One glutamate, standing on a helix, has all three heavy-chain binding loops of our starting antibody gathered around it. It belongs to our target, 5-carboxymethyl-2-hydroxymuconate Delta-isomerase from Chromobacterium. Every structure and binding verdict here is computed, with no experiment behind it.

Here is the target: MPHCVIECSAEIAGHPDIDRLLHAVHEATDASGLFQGADIKVRLQSYDDFLVGGRDQDFVHITCHILAGRSDDQKGQLAERLVGAVCERLPGVQSISCEVRDMAPAAYRRRDKPQARG

And here is the starting antibody Fv: VH: QVQLVQSGAEVKKPGASVKVSCKGSGYTLSHGLIHWVRQAPGQRLEWIGEIYIVIRDTRYNQKFKGRVTLTVDISASTAYMELSSLRSEDTAVYYCARYTPEDGYQYIWGQGTLVTVSS VL: DVVMTQSPLSLPVTPGEPASISCRSSQSLLDDYESEELNWYLQKPGQSPQLLIYGVSNRASGVPDRFSGSGSGTDFTLKISRVEAEDVGVYYCMQRHLGKLTFGQGTKVEIK

Structure prediction before any mutation:
């Protein structure tokens, strides 16, 4: 963890600079100081059909899934940093938001690192 | 190919300030994290702080909080570290180091800037 | 805060013989996290630190096969299988933990 899921309108996903958005989300998550950088996972899902305020308006929403144990202030600051980083990359997109959600440690598992156990 | 080039050595009196520059060469310094680290004579390397370039967010070692300011000028591809209220124990070589996730979490280091604080 | 402790602090060596440097963290680097960001650097006189090993065991580009890193949790080791004259200098371990960098005291490797 963390897992940062970017949801956006298809127009944004087709933008030539989409790689910069993925890297910006990764970097902003890393800069929070809450995680190890190599643990951060970022992915993007686009939508062909959507409405924002009842209109065909571009959007970006990030759901950042983290293990439980951070404070509300830490999660709020993380969300604010992620929104800020997306705003800097996509100044023309008006609907940009982020939510940080807790995962239960008891329900989270990952592959072991055999070389790291040596 | 890709390098960080720091400003030249400086001699300062106690109570003064110093501003060290760190310029990206061979690329534009438009994203990533810049760490600042120092090494006093005969001592270990010591972390000062970092700046995230995109939103200019900063984090500082508590030891330097209140005396250090990290900034970046993206148009000049240059990061800066300013240390105020200098003391003789601030005599050290100051390094900038950049890393980005896409570089495999490897650091690119500047050549170092000697700052001497003497009465 | 994490404290990194190296041993030995001084390591006189004979060229052609092996060398081993230990680095111990005051806290496990794996407790709440999946990755260990533990690096080894060589600093030659008058130079900036040069990366040898990153992520515990990965050799940086251009680093000879005689350098290897290992360890986990709190205990990490840098090994030089056969020391050469060009290997003299001060070796540092460094870890990045929650965005903070911490360094060991350094191990001065010199020819006997």
């Amino acid at each position: 963890m963390p897992h940062c899921v970017i949801e956006c309108s298809a127009e944004i996903a087709g933008h030539p600079d989409i790689d910069r958005l993925l890297h910006a989300v990764h970097e902003a998550t890393d800069a929070s100081g809450l995680f190890q950088g190599a643990d951060i996972k970022v992915r993007l899902q686009s939508y062909d059909d959507f409405l924002v305020g009842g209109r065909d308006q571009d959007f970006v929403h990030i759901t950042c899934h983290i293990l439980a144990g951070r404070s509300d202030d830490q999660k709020g600051q993380l969300a604010e940093r992620l929104v800020g980083a997306v705003c800097e990359r996509l100044p023309g997109v008006q609907s940009i938001s982020c939510e940080v959600r807790d995962m239960a440690p008891a329900a989270y598992r990952r592959r072991d690192k055999p070389q790291a156990r040596g | 190919q890709v390098q960080l080039v720091q400003s030249g050595a400086e001699v300062k009196k106690p109570g003064a300030s110093v501003k060290v520059s760190c310029k990206g060469s061979g690329y534009t310094l438009s994203h990533g994290l810049i760490h600042w680290v120092r090494q006093a004579p005969g001592q270990r390397l010591e972390w000062i702080g970092e700046i995230y370039i995109v939103i200019r967010d900063t984090r500082y070692n508590q030891k330097f909080k209140g005396r250090v300011t990290l900034t970046v000028d993206i148009s000049a591809s240059t990061a800066y570290m300013e240390l105020s209220s200098l003391r003789s124990e601030d005599t050290a070589v100051y390094y900038c180091a950049r890393y980005t996730p896409e570089d495999g979490y490897q650091y690119i280091w500047g050549q170092g800037t000697l700052v001497t604080v003497s009465s | 805060d994490v404290v990194m402790t190296q041993s030995p602090l001084s390591l006189p060596v004979t060229p052609g013989e092996p060398a081993s440097i230990s680095c111990r963290s005051s806290q496990s680097l794996l407790d709440d996290y999946e990755s260990e960001e533990l690096n080894w650097y060589l600093q030659k006189p008058g130079q900036s630190p040069q990366l040898l090993i990153y992520g515990v065991s990965n050799r940086a580009s251009g680093v000879p096969d005689r350098f290897s890193g290992s360890g986990s949790g709190t205990d990490f080791t840098l090994k030089i299988s056969r020391v050469e004259a060009e290997d003299v200098g001060v070796y540092y371990c460094m870890q990045r933990h929650l965005g903070k960098l911490t360094f060991g005291q350094g191990t001065k490797v010199e020819i006997k």

I mark the binder's heavy and light chains H: and L:, numbering each sequentially rather than by an antibody scheme. Target residues carry no prefix. Our glutamate is Glu27, with Asp30 and Ala31 a turn further along, while the light chain meets the loop around Gln36 and reaches Asp39. Each variant is built on the best design so far, which I call the baseline.

We begin with H:Q106R, in CDR-H3, where the glutamine has no stable contact with the target. Predicted binding is essentially unaffected. The arginine finds no partner either, and although H:Tyr105 loses hydrogen bonds to the backbone of Gly37 and Ala38, that seems to cost little. The starting design remains our baseline.

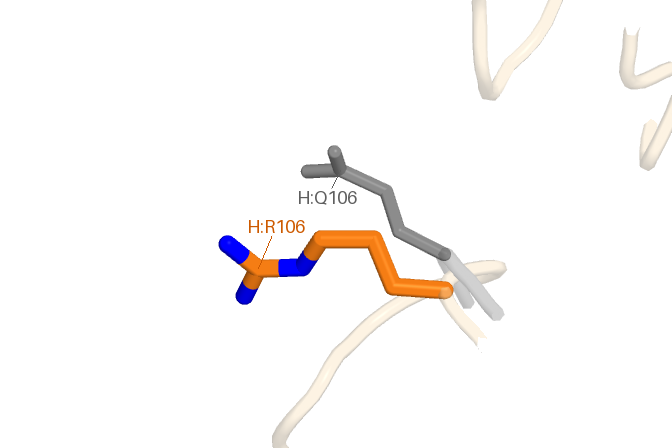
H:Q106R, with the old side chain gray and the new one orange; target residues, blue in these close-ups, are too distant to appear here. Only one of the repeated predictions is pictured each time, with dashes for its possible hydrogen bonds; the text follows the consensus of the predictions, so the two can differ.

L:S35T replaces a CDR-L1 serine that hydrogen-bonds to Asp39 through both backbone and side chain. Relative to the baseline, it is predicted to bind about the same. The threonine only grazes Ala38 and Lys113, but a new backbone hydrogen bond from L:Asp31 to Arg110 may compensate. We keep the serine.

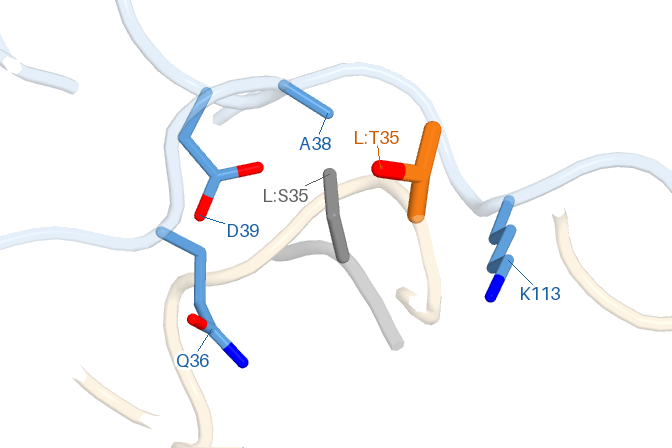
L:S35T beside target Gln36, Ala38, Asp39 and Lys113.

L:L30F/L:D31E changes two CDR-L1 residues, neither in lasting contact with the target. This variant is computed to bind more tightly than the baseline, and takes its place. The phenylalanine just brushes Gln36 and the glutamate stays unpaired, so the contacts neither explain the gain nor tell us which change earns it.

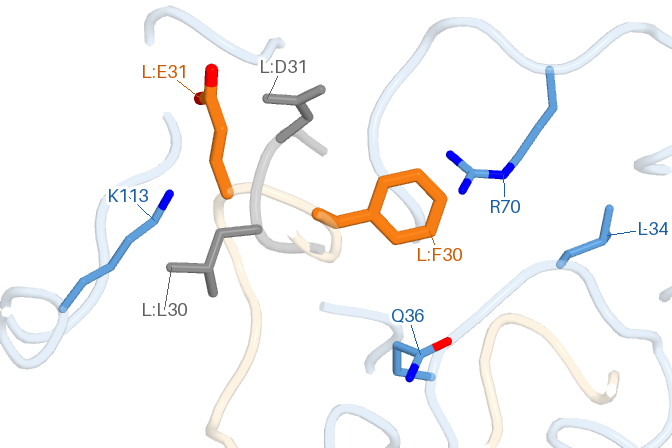
L:L30F/L:D31E with target Leu34, Gln36, Arg70 and Lys113.

Now we examine H:R59Q/L:E34K. The arginine, in CDR-H2, hydrogen-bonds to the backbone of Ala31. The glutamate, in CDR-L1, forms salt bridges with Lys41 and Arg110, and its backbone bonds to Asp39. Predicted binding is diminished, and we keep neither change. Neither new residue holds a contact. Putting lysine beside two positive partners is a plausible cause, but the lost arginine bond could matter too.

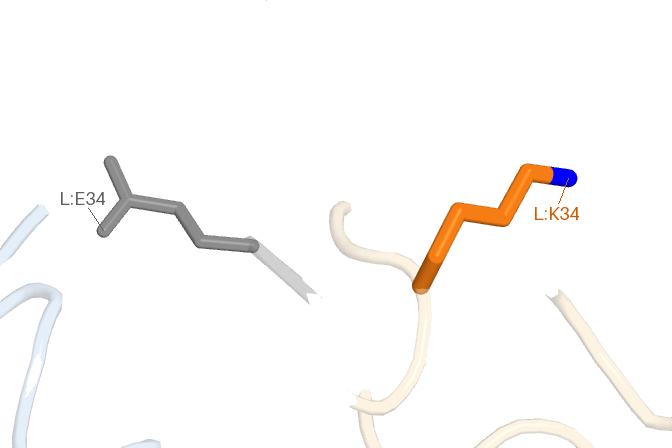
L:E34K, with the old binder laid onto the new pose and no target residue near enough to draw.

H:G32K/L:E34Q makes that same salt-bridging glutamate neutral, and replaces a CDR-H1 glycine whose backbone bonds to Glu27. Relative to the baseline, the pair is predicted to bind far worse, and is dropped. No reliable bound arrangement emerges, so we have no new contacts to read. Crowding at the glycine and loss of the charge are both candidates.

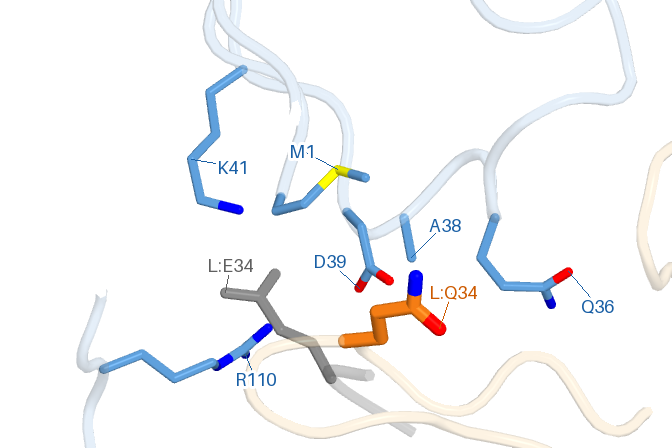
L:E34Q, laid onto the earlier design's pose, near target Met1, Asp39, Lys41 and Arg110.

L:F30Y adds a hydroxyl to the ring that brushes Gln36. This variant is expected to bind less tightly than the baseline. Yet the tyrosine hydrogen-bonds to Gln36 and rests against Asp39. Meanwhile, L:Glu34 loses its backbone bond to Asp39 and H:Tyr52 its bond to Glu27, so accommodating the hydroxyl may disturb more than it adds. Phenylalanine stays.

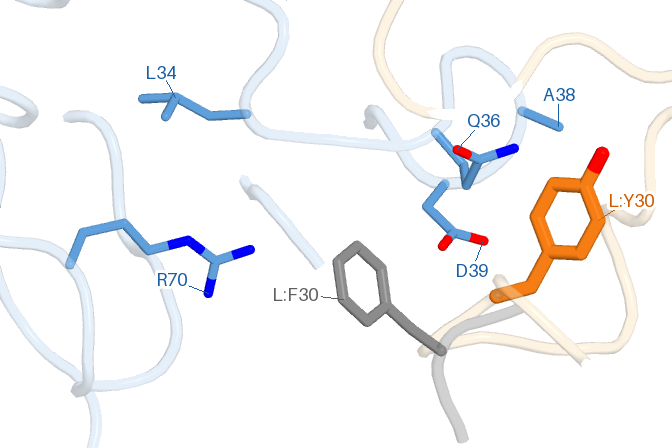
L:F30Y among target Leu34, Gln36, Ala38, Asp39 and Arg70.

Here we examine L:E31A, trimming the unpaired CDR-L1 glutamate. Modelled binding is about unchanged, and the glutamate stays. Alanine has no partner either, though neighbouring L:Asp32 gains a salt bridge to Arg70. The glutamate looks dispensable, which suggests that phenylalanine mattered more when the two arrived together.

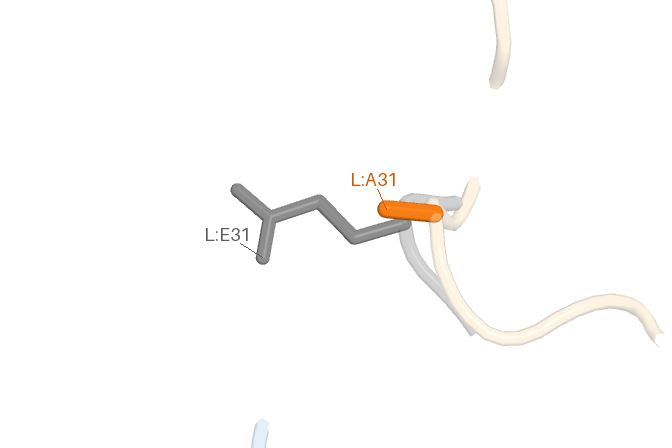
L:E31A, with the old binder laid onto the new pose and no target residue in range.

L:E36D shortens another CDR-L1 glutamate that lacks a regular partner. Relative to the baseline, it is predicted to bind better, so we carry it forward. The aspartate itself only skims Gln36, but L:Phe30 now settles against Leu34 and Arg70. The benefit may be indirect, with the shorter acid letting the loop seat differently.

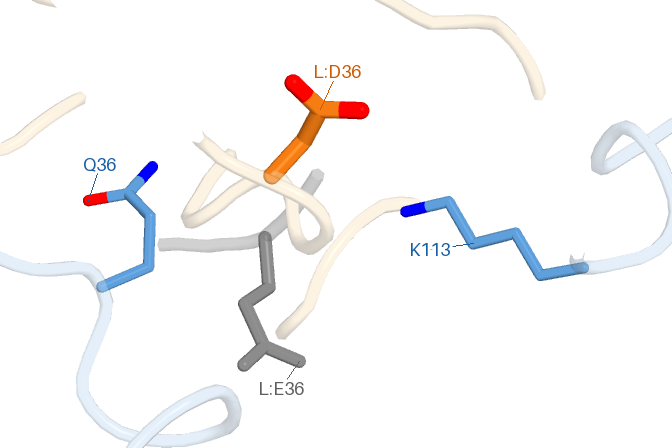
L:E36D near target Gln36 and Lys113, with the old binder laid onto the new pose.

Next comes H:Y99F/L:D32E. The CDR-H3 tyrosine lies against Asp30 and hydrogen-bonds to it, while the CDR-L1 aspartate touches Met1 and Leu67 and pairs with Arg70. This variant is computed to bind less tightly, so the baseline stands. The new glutamate keeps the aspartate's contacts, whereas phenylalanine, lacking the hydroxyl, scarcely reaches Asp30. That lost bond is the likelier cause, though neither change is tested alone.

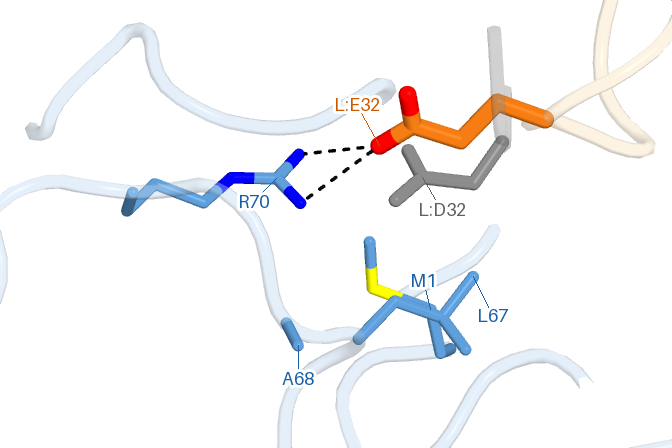
L:D32E with target Met1, Leu67, Ala68 and Arg70.

Consider H:Y105G, which removes a CDR-H3 ring that covers Gly37 and Ala38 and bonds to the Gly37 backbone. Predicted binding is largely unaffected, and we retain the tyrosine. Glycine keeps none of those contacts. Either they are worth little, or a new hydrogen bond from L:Glu34 to Tyr108 makes up for them.

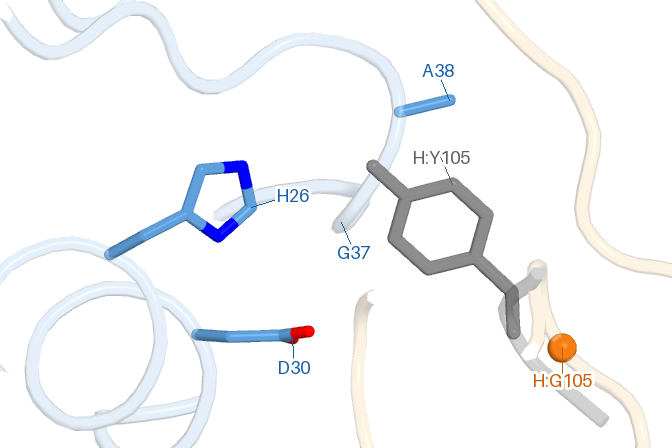
H:Y105G beside target His26, Asp30, Gly37 and Ala38.

H:G32R returns us to the glycine whose backbone bonds to Glu27. Relative to the baseline, it is predicted to bind far worse, and glycine stays. The backbone bond survives, but H:His31 loses its hydrogen bond to Glu27, and H:Pro101 comes away from Glu27 and Asp30. A long side chain probably crowds this spot despite its attractive charge, which would also fit the earlier lysine variant.

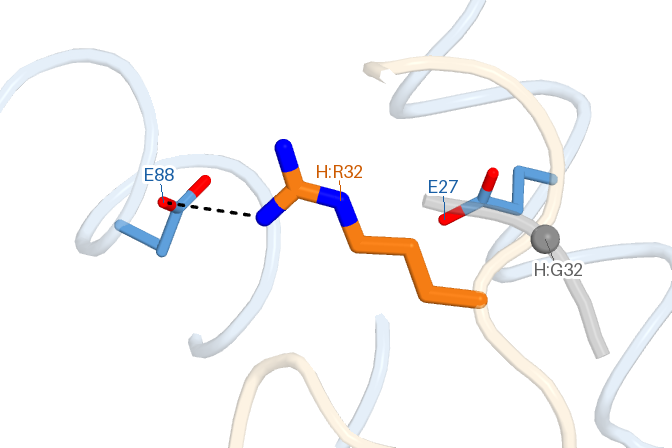
H:G32R with target Glu27 and Glu88.

H:V54Y/L:L98I changes a CDR-H2 valine resting on Glu88 and a CDR-L3 leucine in faint contact with Gly33, Leu34 and Gln74. This variant is expected to bind less tightly than the baseline, and we set it aside. The tyrosine reaches Arg20, Ala24 and Arg89, while the isoleucine grazes Gly33. However, H:His31 lets go of Glu27, and H:Leu33 of Ala31. The larger ring may shift the heavy chain, though we cannot separate the two changes.

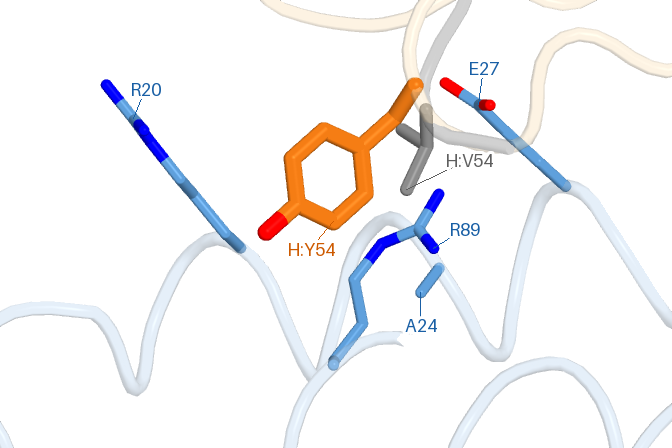
H:V54Y near target Arg20, Ala24, Glu27 and Arg89, with the old binder laid onto the new pose.

Now we examine H:H31F, in CDR-H1, where histidine both leans on Glu27 and hydrogen-bonds to it. Predicted binding is greatly diminished, so histidine stays. Phenylalanine makes only glancing contact with Arg20, Glu27 and Arg89, and H:Arg59 loses its bond to the Ser32 backbone. A ring without a hydrogen-bond donor seems a poor partner for this carboxylate.

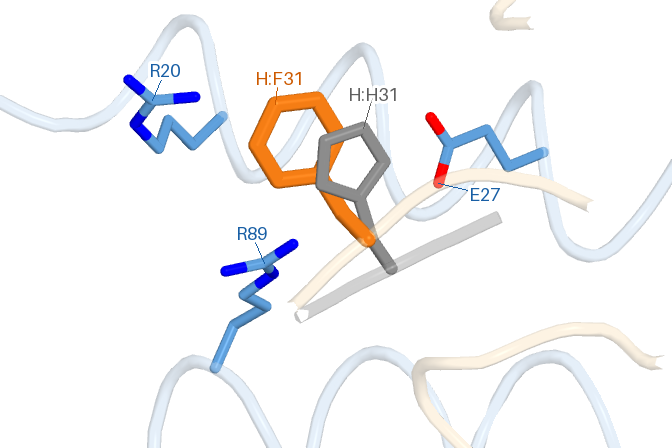
H:H31F beside target Arg20, Glu27 and Arg89.

L:Y33G/L:S35T alters a CDR-L1 tyrosine lying on Phe35 and Gln36, along with the serine that now bonds to Gln36 and Asp39. Relative to the baseline, the pair is predicted to bind worse, and is not kept. Threonine still bonds to Asp39, but glycine merely skims that residue, and L:Glu34 loses its bridge to Lys41. Since threonine alone is neutral on an earlier baseline, the missing ring is the stronger suspect.

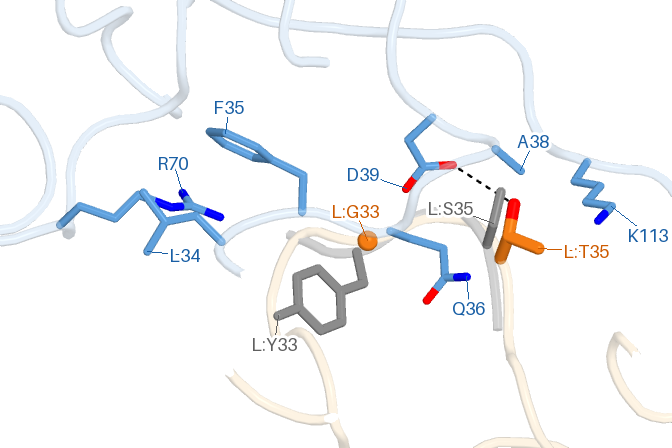
L:Y33G/L:S35T with target residues including Phe35, Gln36, Ala38 and Asp39.

H:H31L puts a branched hydrocarbon in place of the histidine bonded to Glu27. This variant is computed to bind less tightly, and the baseline holds. Leucine hardly meets Glu27, and a new salt bridge from L:Asp36 to Lys113 does not make up the difference. Both nonpolar replacements here point to the value of histidine's hydrogen bond.

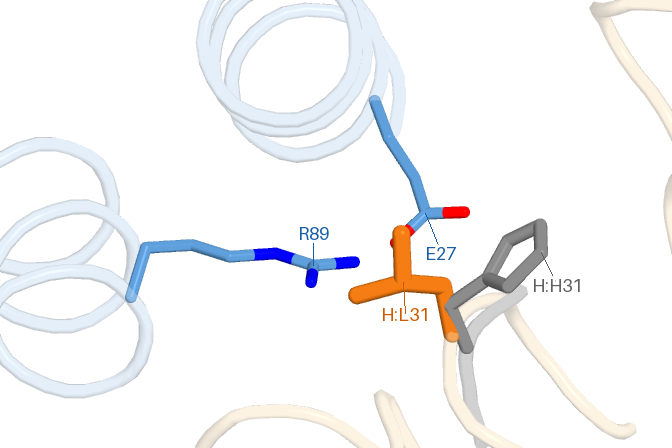
H:H31L with target Glu27 and Arg89.

Here we examine H:T100Y, enlarging a CDR-H3 threonine at the fringe of Glu27. Modelled binding is much the same, and threonine stays. The tyrosine is just as marginal a neighbour of Glu27, so its extra bulk apparently finds no useful surface.

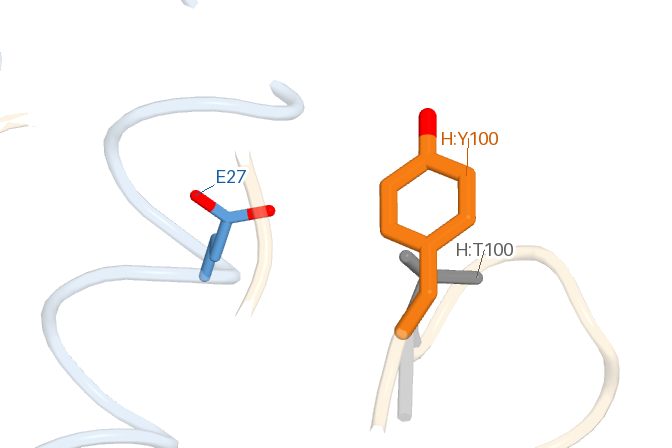
H:T100Y beside target Glu27.

H:Y99R replaces the CDR-H3 tyrosine that rests on Asp30 and hydrogen-bonds to it. Relative to the baseline, it is predicted to bind better, and we adopt it. Arginine forms a salt bridge with Asp30, while H:Tyr105 moves against that aspartate and L:Arg96 gains a bond to its backbone. A charged donor seems to suit Asp30 better than a neutral one, consistent with the setback in the variant that put phenylalanine here.

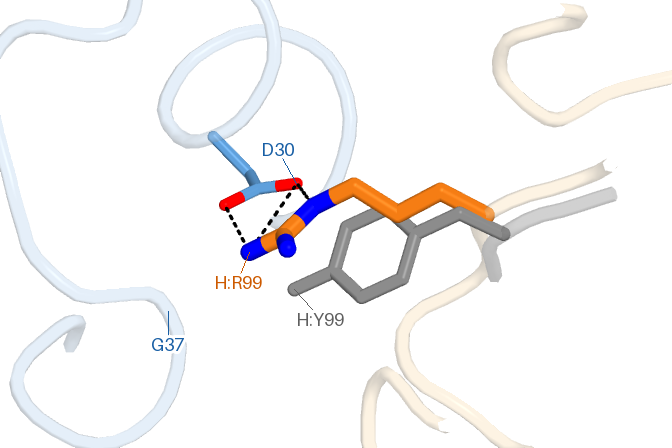
H:Y99R with target Asp30 and Gly37.

That gives us the best design overall, H:Y99R/L:L30F/L:D31E/L:E36D. It is predicted to bind far better than the start, with a confidently modelled interface.

Here is its sequence: VH: QVQLVQSGAEVKKPGASVKVSCKGSGYTLSHGLIHWVRQAPGQRLEWIGEIYIVIRDTRYNQKFKGRVTLTVDISASTAYMELSSLRSEDTAVYYCARRTPEDGYQYIWGQGTLVTVSS VL: DVVMTQSPLSLPVTPGEPASISCRSSQSLFEDYESDELNWYLQKPGQSPQLLIYGVSNRASGVPDRFSGSGSGTDFTLKISRVEAEDVGVYYCMQRHLGKLTFGQGTKVEIK

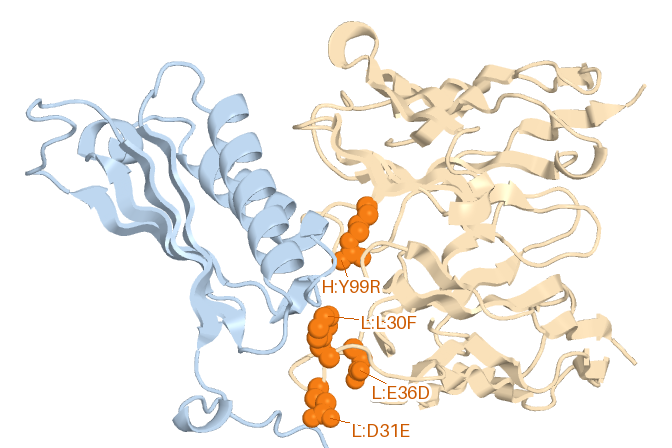
The whole final complex, with the target pale blue, the binder pale orange and side chains that differ from the start as orange spheres.

So what does this target want? Along its acidic helix, the predictions favor well-placed hydrogen-bond donors: H:His31 and the backbone of H:Gly32 for Glu27, and the positive charges of H:Arg99 and L:Arg96 for Asp30. Nearby, they favor keeping the compact H:Val54 against Glu88.

Across the target's loops, they favor aromatic rings at L:Phe30 and L:Tyr33, the short acid L:Asp36, and the negative charge of L:Glu34 facing Lys41. The evidence for H:Val54, L:Tyr33 and L:Glu34 comes only from paired changes, and that for L:Arg96 only from its contacts. There appears to be more freedom at H:Thr100, H:Tyr105, H:Gln106 and L:Glu31.

The predictions argue against long basic side chains in place of H:Gly32, nonpolar replacements for H:His31, and a hydroxyl on L:Phe30. Above all, they favor additions that leave the hydrogen bonds around Glu27 undisturbed.